# Mutating an antibody Fv against a LysR family regulator

The target is a LysR family transcriptional regulator from Glycomycetaceae, possibly just one domain of it.

Target sequence: MRHLECFLAVGEERHFGRAAERLGMEQPPLSQRIRRLEKELGAELFDRSGGQVALTAAGDVLMREAPALLRQHQRMRSLVKRAAETDPADPPRPWSAIY

Starting Fv, numbered sequentially along each chain: VH: EVQLVQSGAEVKKPGASVKVSCKASGYTFTDHYMYWVRQAPGQGLEWIGEIYPRIGFTNFNEKFKSRATLTVDTSTSTAYLELSSLRSEDTAVYYCARDGAGDYWGQGTLVTVSS VL: DIQMTQSPSSLSASVGDRVTITCKASQNVGSLLAWFQQKPGKAPKGLIYSASNLDSGVPSRFSGSGSGTDFTLTISSLQPEDFATYYCQQDGGTPLTFGQGTKVEIK

The two are predicted to dock like this:
């Protein structure tokens, strides 16, 4: 999920330096995370050939899809946390038996 | 316990702006989208937009994009909606809600726009 | 924008009735659909998330089904506290959109 957060910041700012500042990180690590994400997806998300950073067609798709994924991830985390707090003596078994 | 507590009712004239606050407690504020919804009297729900507090990322319903501003203050766990150039059809109850659709809603803030 | 169309707009029912409300999306939203209940003068309350999962504390008489474009909320045996307006909402696309609402009234 952190890679998607980095992507959204660069996509909104259209500038790696400003996105890095917003994220509280250095620009080289941010660029590296974006390149890793591009390799995992098998497509470039940004066009860097001009003087300005622009979204590719794949990048536009991800700008549309990533917010929904982040919302679902946030919901999942909240639901897991609530389940653990509500009844620690009766968790949904038997996944705990595997560990 | 998760709570979203909104600022009080407002009465505004056409052309003015309003800023509604939503103070969150009982969870990690930066881990969840906050979205804003309004409901005109006797009408359905209308999504205004969302903000992800950790990174300040926003999305808007295009209808509101030119007039709405969403901000957060992470030090006070407070989200804000500002709506400018108010019209009489902006009269509504304005809600903040944490992401995850039905987890938690604020109590609502009535904004009345009348000449 | 993804249009959400609910049917019916209103209905009258008696305690104990089985109630079915449908919601159609103009585009495929997968399972990214929620159902809300709203009583007069109150904020909406979540019932169902991800098309079929009950929200915390929601009675088991509520159920949701569907995927893609066609979704259903069912109340198996209507109770007095279930008289309210019900909304579907998709969060698969931006903007997030609600159905127009279905008012369930006591007969």
């Amino acid at each position: 999920m952190r890679h998607l957060e980095c992507f959204l910041a660069v996509g909104e700012e259209r500038h790696f330096g400003r996105a890095a500042e917003r994220l509280g990180m250095e620009q080289p690590p941010l660029s590296q995370r974006i390149r890793r994400l591009e390799k995992e997806l098998g497509a470039e998300l940004f066009d860097r050939s001009g003087g300005q950073v622009a979204l590719t067609a794949a990048g536009d798709v991800l700008m549309r899809e990533a917010p929904a994924l982040l919302r679902q991830h946030q919901r999942m985390r909240s639901l897991v946390k609530r389940a653990a707090e509500t009844d620690p003596a009766d968790p949904p078994r038997p996944w705990s038996a595997i560990y | 316990e998760v709570q979203l507590v909104q600022s009080g009712a407002e009465v505004k004239k056409p052309g003015a702006s309003v800023k509604v606050s939503c103070k969150a407690s009982g969870y990690t504020f930066t881990d969840h989208y906050m979205y804003w919804v309004r409901q005109a009297p006797g009408q359905g729900l209308e999504w205004i937009g969302e903000i992800y507090p950790r990174i300040g990322f926003t999305n808007f319903n295009e209808k509101f994009k030119s007039r709405a501003t969403l901000t957060v203050d992470t030090s006070t766990s407070t989200a804000y909606l500002e709506l400018s150039s108010l019209r009489s059809e902006d009269t509504a109850v304005y809600y903040c809600a944490r992401d995850g659709a039905g987890d938690y809603w604020g109590q609502g803030t009535l904004v009345t726009v009348s000449s | 924008d993804i249009q959400m169309t609910q049917s019916p707009s209103s209905l009258s029912a008696s305690v104990g009735d089985r109630v079915t409300i449908t919601c159609k999306a103009s585009q495929n939203v997968g399972s990214l659909l929620a159902w809300f209940q709203q009583k007069p003068g109150k904020a909406p309350k979540g019932l169902i998330y991800s098309a079929s999962n009950l929200d915390s504390g929601v009675p088991s008489r509520f159920s949701g089904s569907g995927s893609g474009t066609d979704f259903t909320l069912t109340i198996s045996s209507l109770q007095p506290e279930d008289f309210a307006t019900y909304y579907c909402q998709q969060d698969g696309g931006t903007p997030l959109t609600f159905g127009q609402g279905t008012k369930v009234e006591i007969k």

All structures and binding changes here are computed predictions, unconfirmed by measurement.

## Step 1: heavy D31Q and F57Y

Heavy D31 in CDR-H1 makes a backbone hydrogen bond to target Q74 and a salt bridge to R77. Heavy F57 in CDR-H2 rests against target L8, E12, M63 and P67.

Next to the starting design, the D31Q/F57Y variant is predicted to bind worse. It has no reliable pose, so neither the lost charge nor the added hydroxyl can be singled out. Both mutations are dropped.

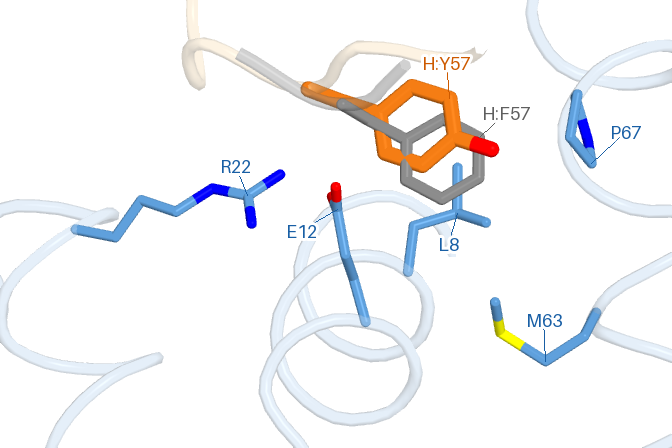
Heavy F57Y with target L8, E12, M63 and P67, showing the old side chain in gray, the new in orange and the target in blue. These views use one predicted model apiece and draw its polar contacts as dashes; the text follows the consensus of the predictions, so the two can differ.

## Step 2: heavy Y52Q and G100N

Heavy Y52 in CDR-H2 packs against target E5 and hydrogen-bonds to it. Heavy G100 in CDR-H3 grazes target R75.

Predicted binding strength seems lower than for the parent, still the starting design. The pose is again uncertain. Losing the ring or crowding the glycine's position could be responsible, and neither mutation is kept.

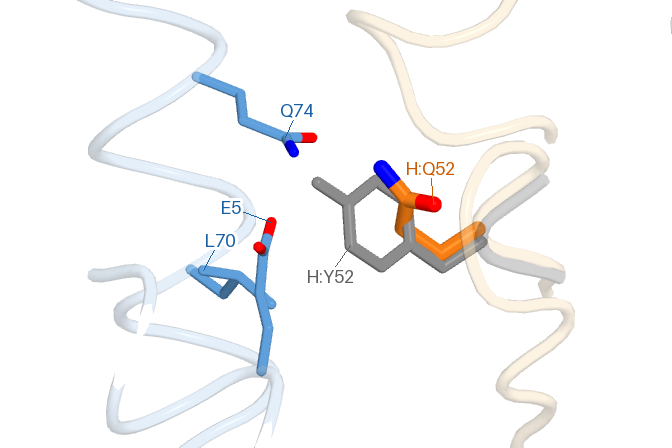
Heavy Y52Q with target E5, L70 and Q74.

## Step 3: heavy G100D

The same glycine beside target R75 changes alone.

Per the model, G100D probably impairs recognition, and it is discarded. No dependable pose emerges. An acid near arginine looks attractive, but both asparagine and aspartate appear in weaker designs, suggesting that the loop needs glycine's size or flexibility.

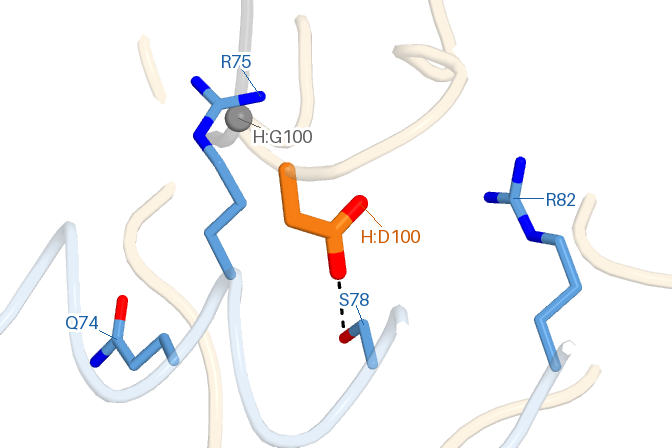
Heavy G100D with target Q74, R75, S78 and R82.

## Step 4: heavy Y33F

Heavy Y33 in CDR-H1 lies against target P67, R71 and Q74, with a backbone hydrogen bond to Q74.

Carrying Y33F, the binder is expected to attach much more firmly, and this becomes the parent. F33 keeps those contacts and adds target L70. The likely reason is that a plain ring suits this largely nonpolar patch, where burying a hydroxyl would be costly.

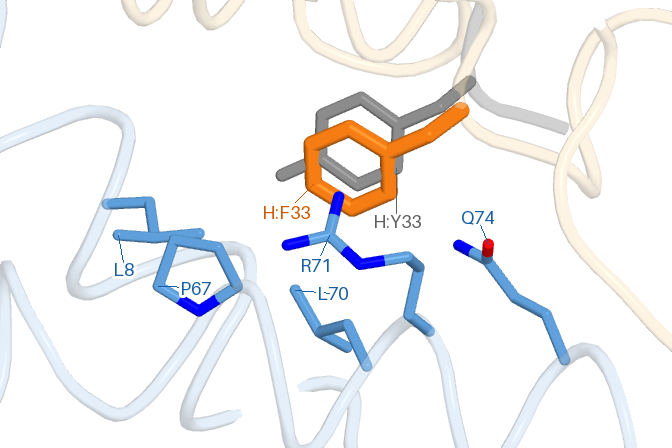
Heavy Y33F with target P67, L70, R71 and Q74.

## Step 5: heavy G56E and light L96Y

Heavy G56 in CDR-H2 brushes target E12 and R22. Light L96 in CDR-L3 now only skims target R71.

What the pair does in the model, basically, is reduce binding, so the parent stays. E56 remains peripheral, while Y96 packs and hydrogen-bonds with target R71. Light D91 switches its salt bridge from target R75 to R71, and heavy D31 and F33 lose their backbone bonds to Q74. The local gain may come at the expense of the wider fit.

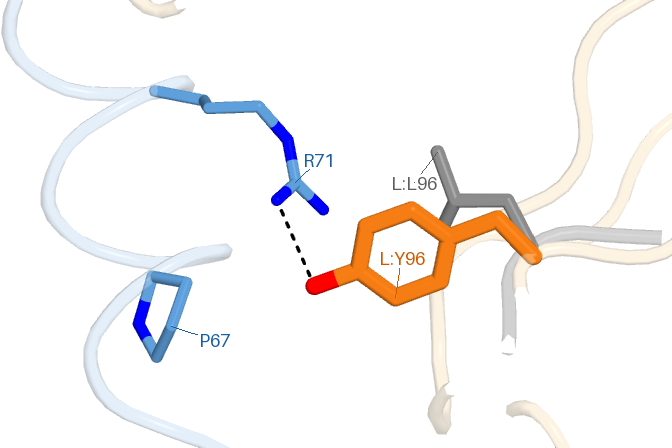
Light L96Y with target P67 and R71.

## Step 6: light L96W

Light L96, at the edge of target R71, becomes tryptophan.

Upon L96W, the complex is predicted to form about as readily, and the parent is unchanged. W96 packs against target R71, but heavy H32 loses its packing with Q74, as does light Y49 with R75. These changes may cancel out.

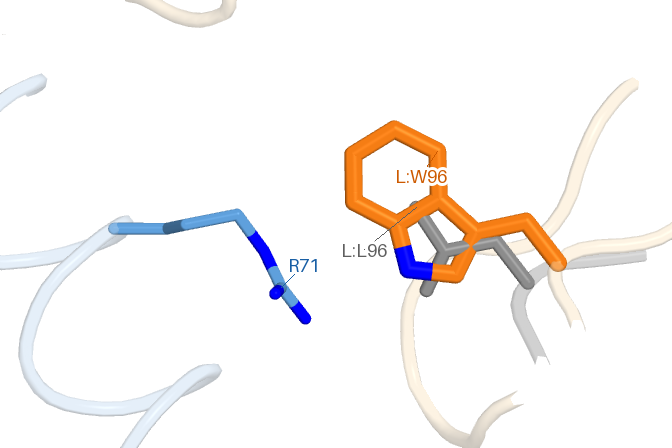
Light L96W with target R71.

## Step 7: heavy D31N and light G92S

In this parent, heavy D31 holds target Q74 through a backbone bond. Light G92 in CDR-L3 grazes target A68.

Next to the parent, this variant is predicted to bind about equally well and is not adopted. N31 keeps the backbone bond and S92 stays marginal, so the charge at heavy 31 seems dispensable here.

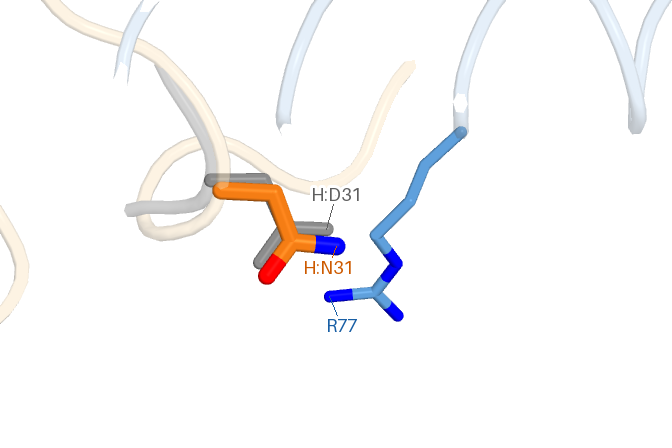
Heavy D31N with target R77.

## Step 8: heavy D99A and light L96W

Heavy D99 in CDR-H3 packs against target R71 and forms salt bridges with R71 and R75. Light L96 skims R71.

Computed binding strength seems higher than for the parent, and both mutations carry forward. A99 hardly reaches target R71, but light W96 and D91 pack against that arginine, and D91 gains a salt bridge to it. Heavy G100 adds a backbone bond to target R75.

Since L96W alone was neutral, D99A probably drives the gain, alone or together with W96. Perhaps removing one acid lets the neighboring groups engage the arginines better.

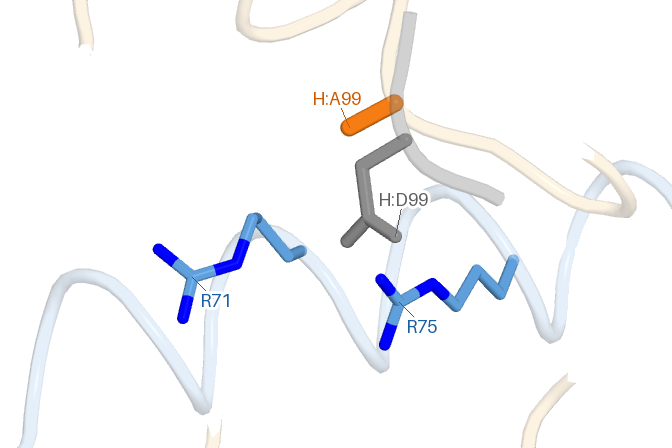
Heavy D99A with target R71 and R75.

## Step 9: heavy H32Y and light W96L

Heavy H32 in CDR-H1 has only glancing contact with target Q74 and S78. Light W96 lies against target R71.

Per the model, the pair probably leaves recognition intact, and the parent stays. Y32 packs against target Q74, and heavy D31 and Y104 pick up bonds to R77 and R82, respectively. L96 sits loosely, however, and the new contacts of light D91 and heavy G100 disappear. It looks like an even trade.

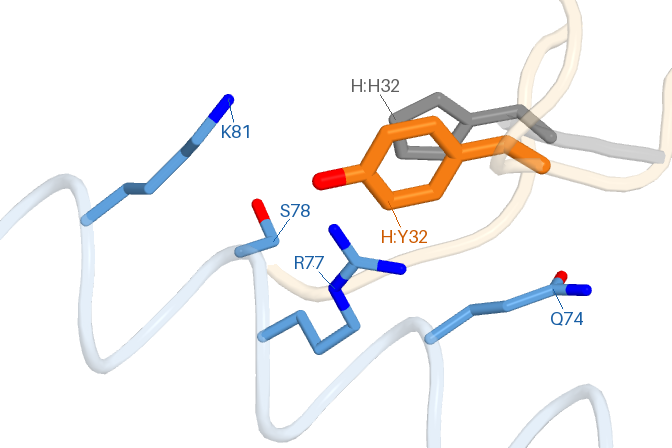
Heavy H32Y with target Q74, R77, S78 and K81.

## Step 10: heavy D31S and light D55G

Heavy D31 has its backbone bond to target Q74, and light D55 in CDR-L2 sits at the fringe of target R82.

Carrying both mutations, the binder is expected to attach less firmly, so neither is kept. S31 preserves the bond and G55 remains marginal, but heavy F33 loses its bond to target Q74 and heavy A101 its packing with R75. Removing acids near a basic helix may weaken attraction.

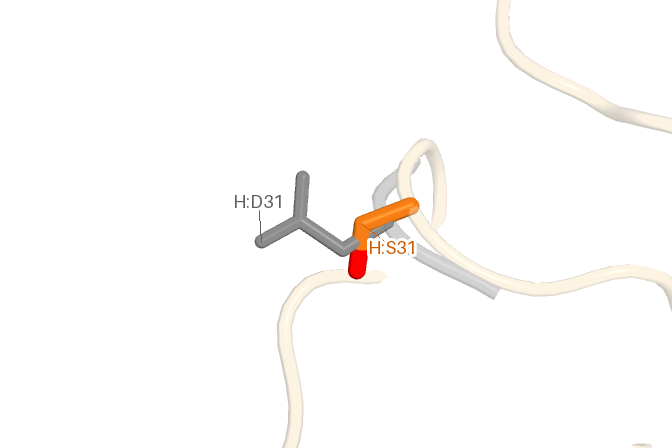
Heavy D31S, with no target residue close enough to draw.

## Step 11: heavy G56R

Heavy G56 brushes target E12 and R22.

What G56R does, basically, is leave predicted binding as it was, and it is not retained. R56 scarcely engages either residue, probably because it faces solvent. Elsewhere, target R75 trades its salt bridge with light D91 for a hydrogen bond with light S50.

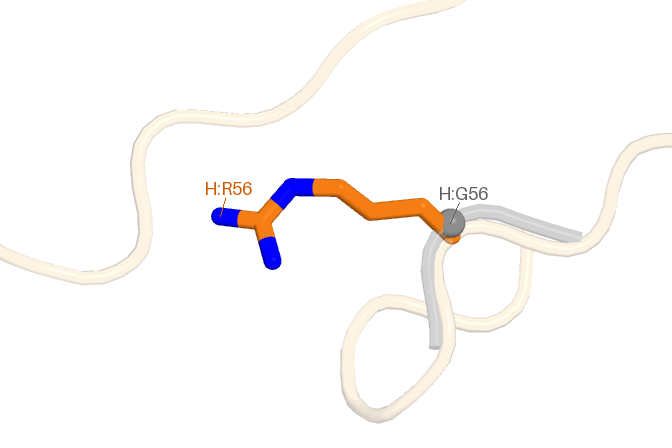
Heavy G56R, with no target residue near enough to show.

## Step 12: light L32N and D91L

Light L32 in CDR-L1 rests against target Q72. Light D91 bridges target R71 and R75, also meeting R71 through packing and a backbone bond.

Upon these mutations, the modelled complex forms far less readily, and both are dropped. N32 hydrogen-bonds to target Q72, but L91 merely grazes A68 and R71. Leaving the arginines without this acid is the likeliest cause, though L32N may contribute.

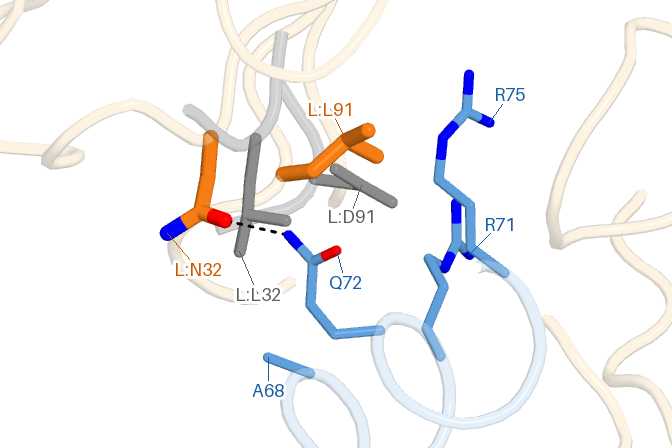
Light D91L and L32N with target A68, R71, Q72 and R75.

## Step 13: heavy Y52W and light D91E

Heavy Y52 hydrogen-bonds to target E5 and packs against E5 and L70. Light D91 pairs with target R71 and R75.

Next to the parent, this variant is predicted to bind worse and is set aside. W52 keeps target E5 but loses L70, while E91 keeps the salt bridges but no longer packs against R71. Heavy D31 also loses its bond to target Q74. Either larger side chain may fit less well despite its similar chemistry.

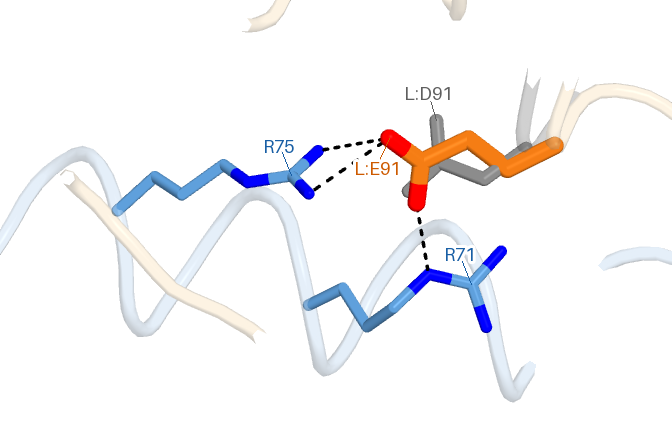
Light D91E with target R71 and R75.

## Step 14: heavy H32F and light Y49N

Heavy H32 grazes target Q74 and S78. Light Y49, a framework residue, now only skims target R75, L79 and R82.

Predicted binding strength seems higher than for the parent, and this becomes the new parent. F32 packs against target Q74, heavy Y52 gains a hydrogen bond to Q74, and N49 just brushes R75. Better ring packing or less bulk at light 49 could explain it, but neither mutation is tested alone.

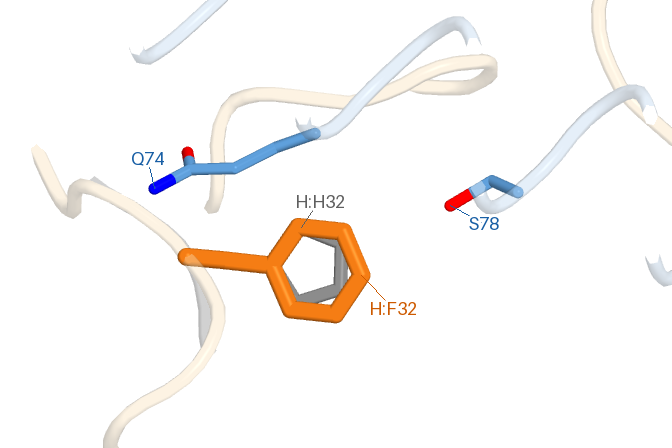
Heavy H32F with target Q74 and S78.

## Step 15: heavy D31G and light D55N

Heavy D31 still bonds to target Q74 through the backbone, and light D55 borders target R82.

Per the model, the pair probably impairs recognition severely, so the parent stays. G31 loses that bond and N55 has no stable contact. Heavy Y52 lets go of target L70 and Q74, and light S50 of Q72. Glycine may loosen CDR-H1, although both weaker variants lacking light D55 also implicate that acid.

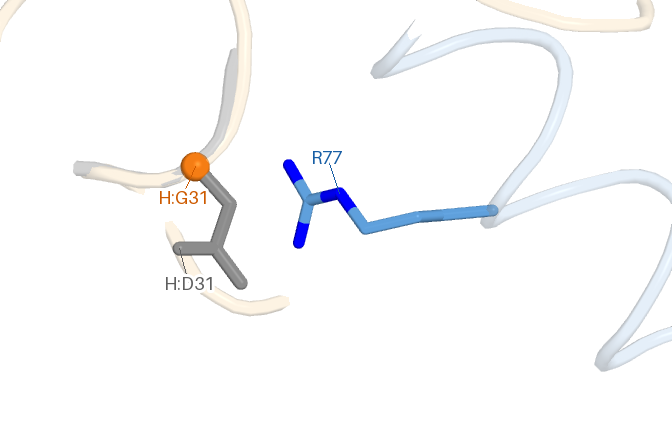
Heavy D31G with target R77.

## Step 16: heavy F32W and R54K

Heavy F32 packs against target Q74, and heavy R54 in CDR-H2 forms a salt bridge with target E5.

Carrying both, the binder is expected to attach with about equal firmness, and neither is adopted. W32 extends to target S78, while K54 keeps the bridge and packs against E5. Lysine's closeness to target R2 and the loss of heavy F33's bond to Q74 may offset the extra packing.

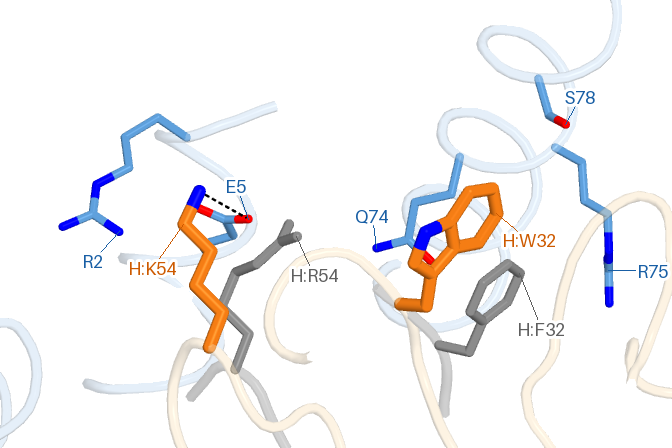
Heavy F32W and R54K with target R2, E5, Q74 and S78.

## What this target wants

The best design comes from step 14 and is predicted to bind far better than the start. It carries heavy H32F, Y33F and D99A with light Y49N and L96W.

Its sequence: VH: EVQLVQSGAEVKKPGASVKVSCKASGYTFTDFFMYWVRQAPGQGLEWIGEIYPRIGFTNFNEKFKSRATLTVDTSTSTAYLELSSLRSEDTAVYYCARAGAGDYWGQGTLVTVSS VL: DIQMTQSPSSLSASVGDRVTITCKASQNVGSLLAWFQQKPGKAPKGLINSASNLDSGVPSRFSGSGSGTDFTLTISSLQPEDFATYYCQQDGGTPWTFGQGTKVEIK

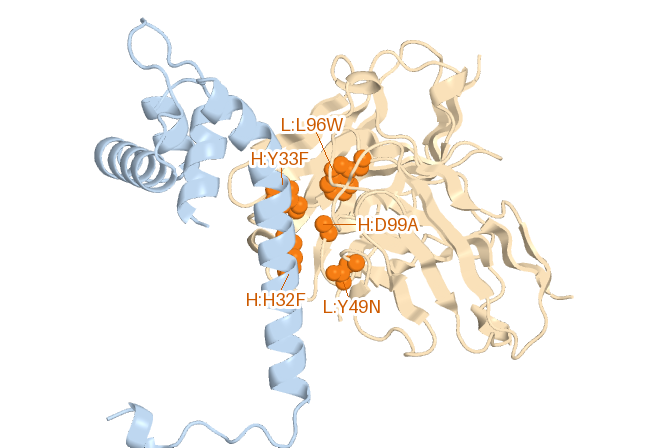
The final complex, with the target pale blue, the binder pale orange and side chains that differ from the start as orange spheres.

The predictions favor nonpolar rings against the target's helices, most clearly heavy F33 at target P67, L70, R71 and Q74. Heavy F32 and Y52 also meet Q74, while heavy I55 and F57 cover the patch around target L8.

They also favor well-placed charges: light D91 at target R71 and R75, heavy E50 at R71, and a basic residue at heavy 54 for target E5. More acid is not automatically better, since the preferred CDR-H3 has small, neutral A99 and G100. Light 96 accepts tryptophan or leucine, and heavy 56 tolerates arginine.

The predictions argue against a hydroxyl on the ring at heavy 33 and aspartate at heavy 100. On the weaker evidence of paired mutations, they also discourage replacing light D91, light D55 or heavy Y52, or putting glycine at heavy 31.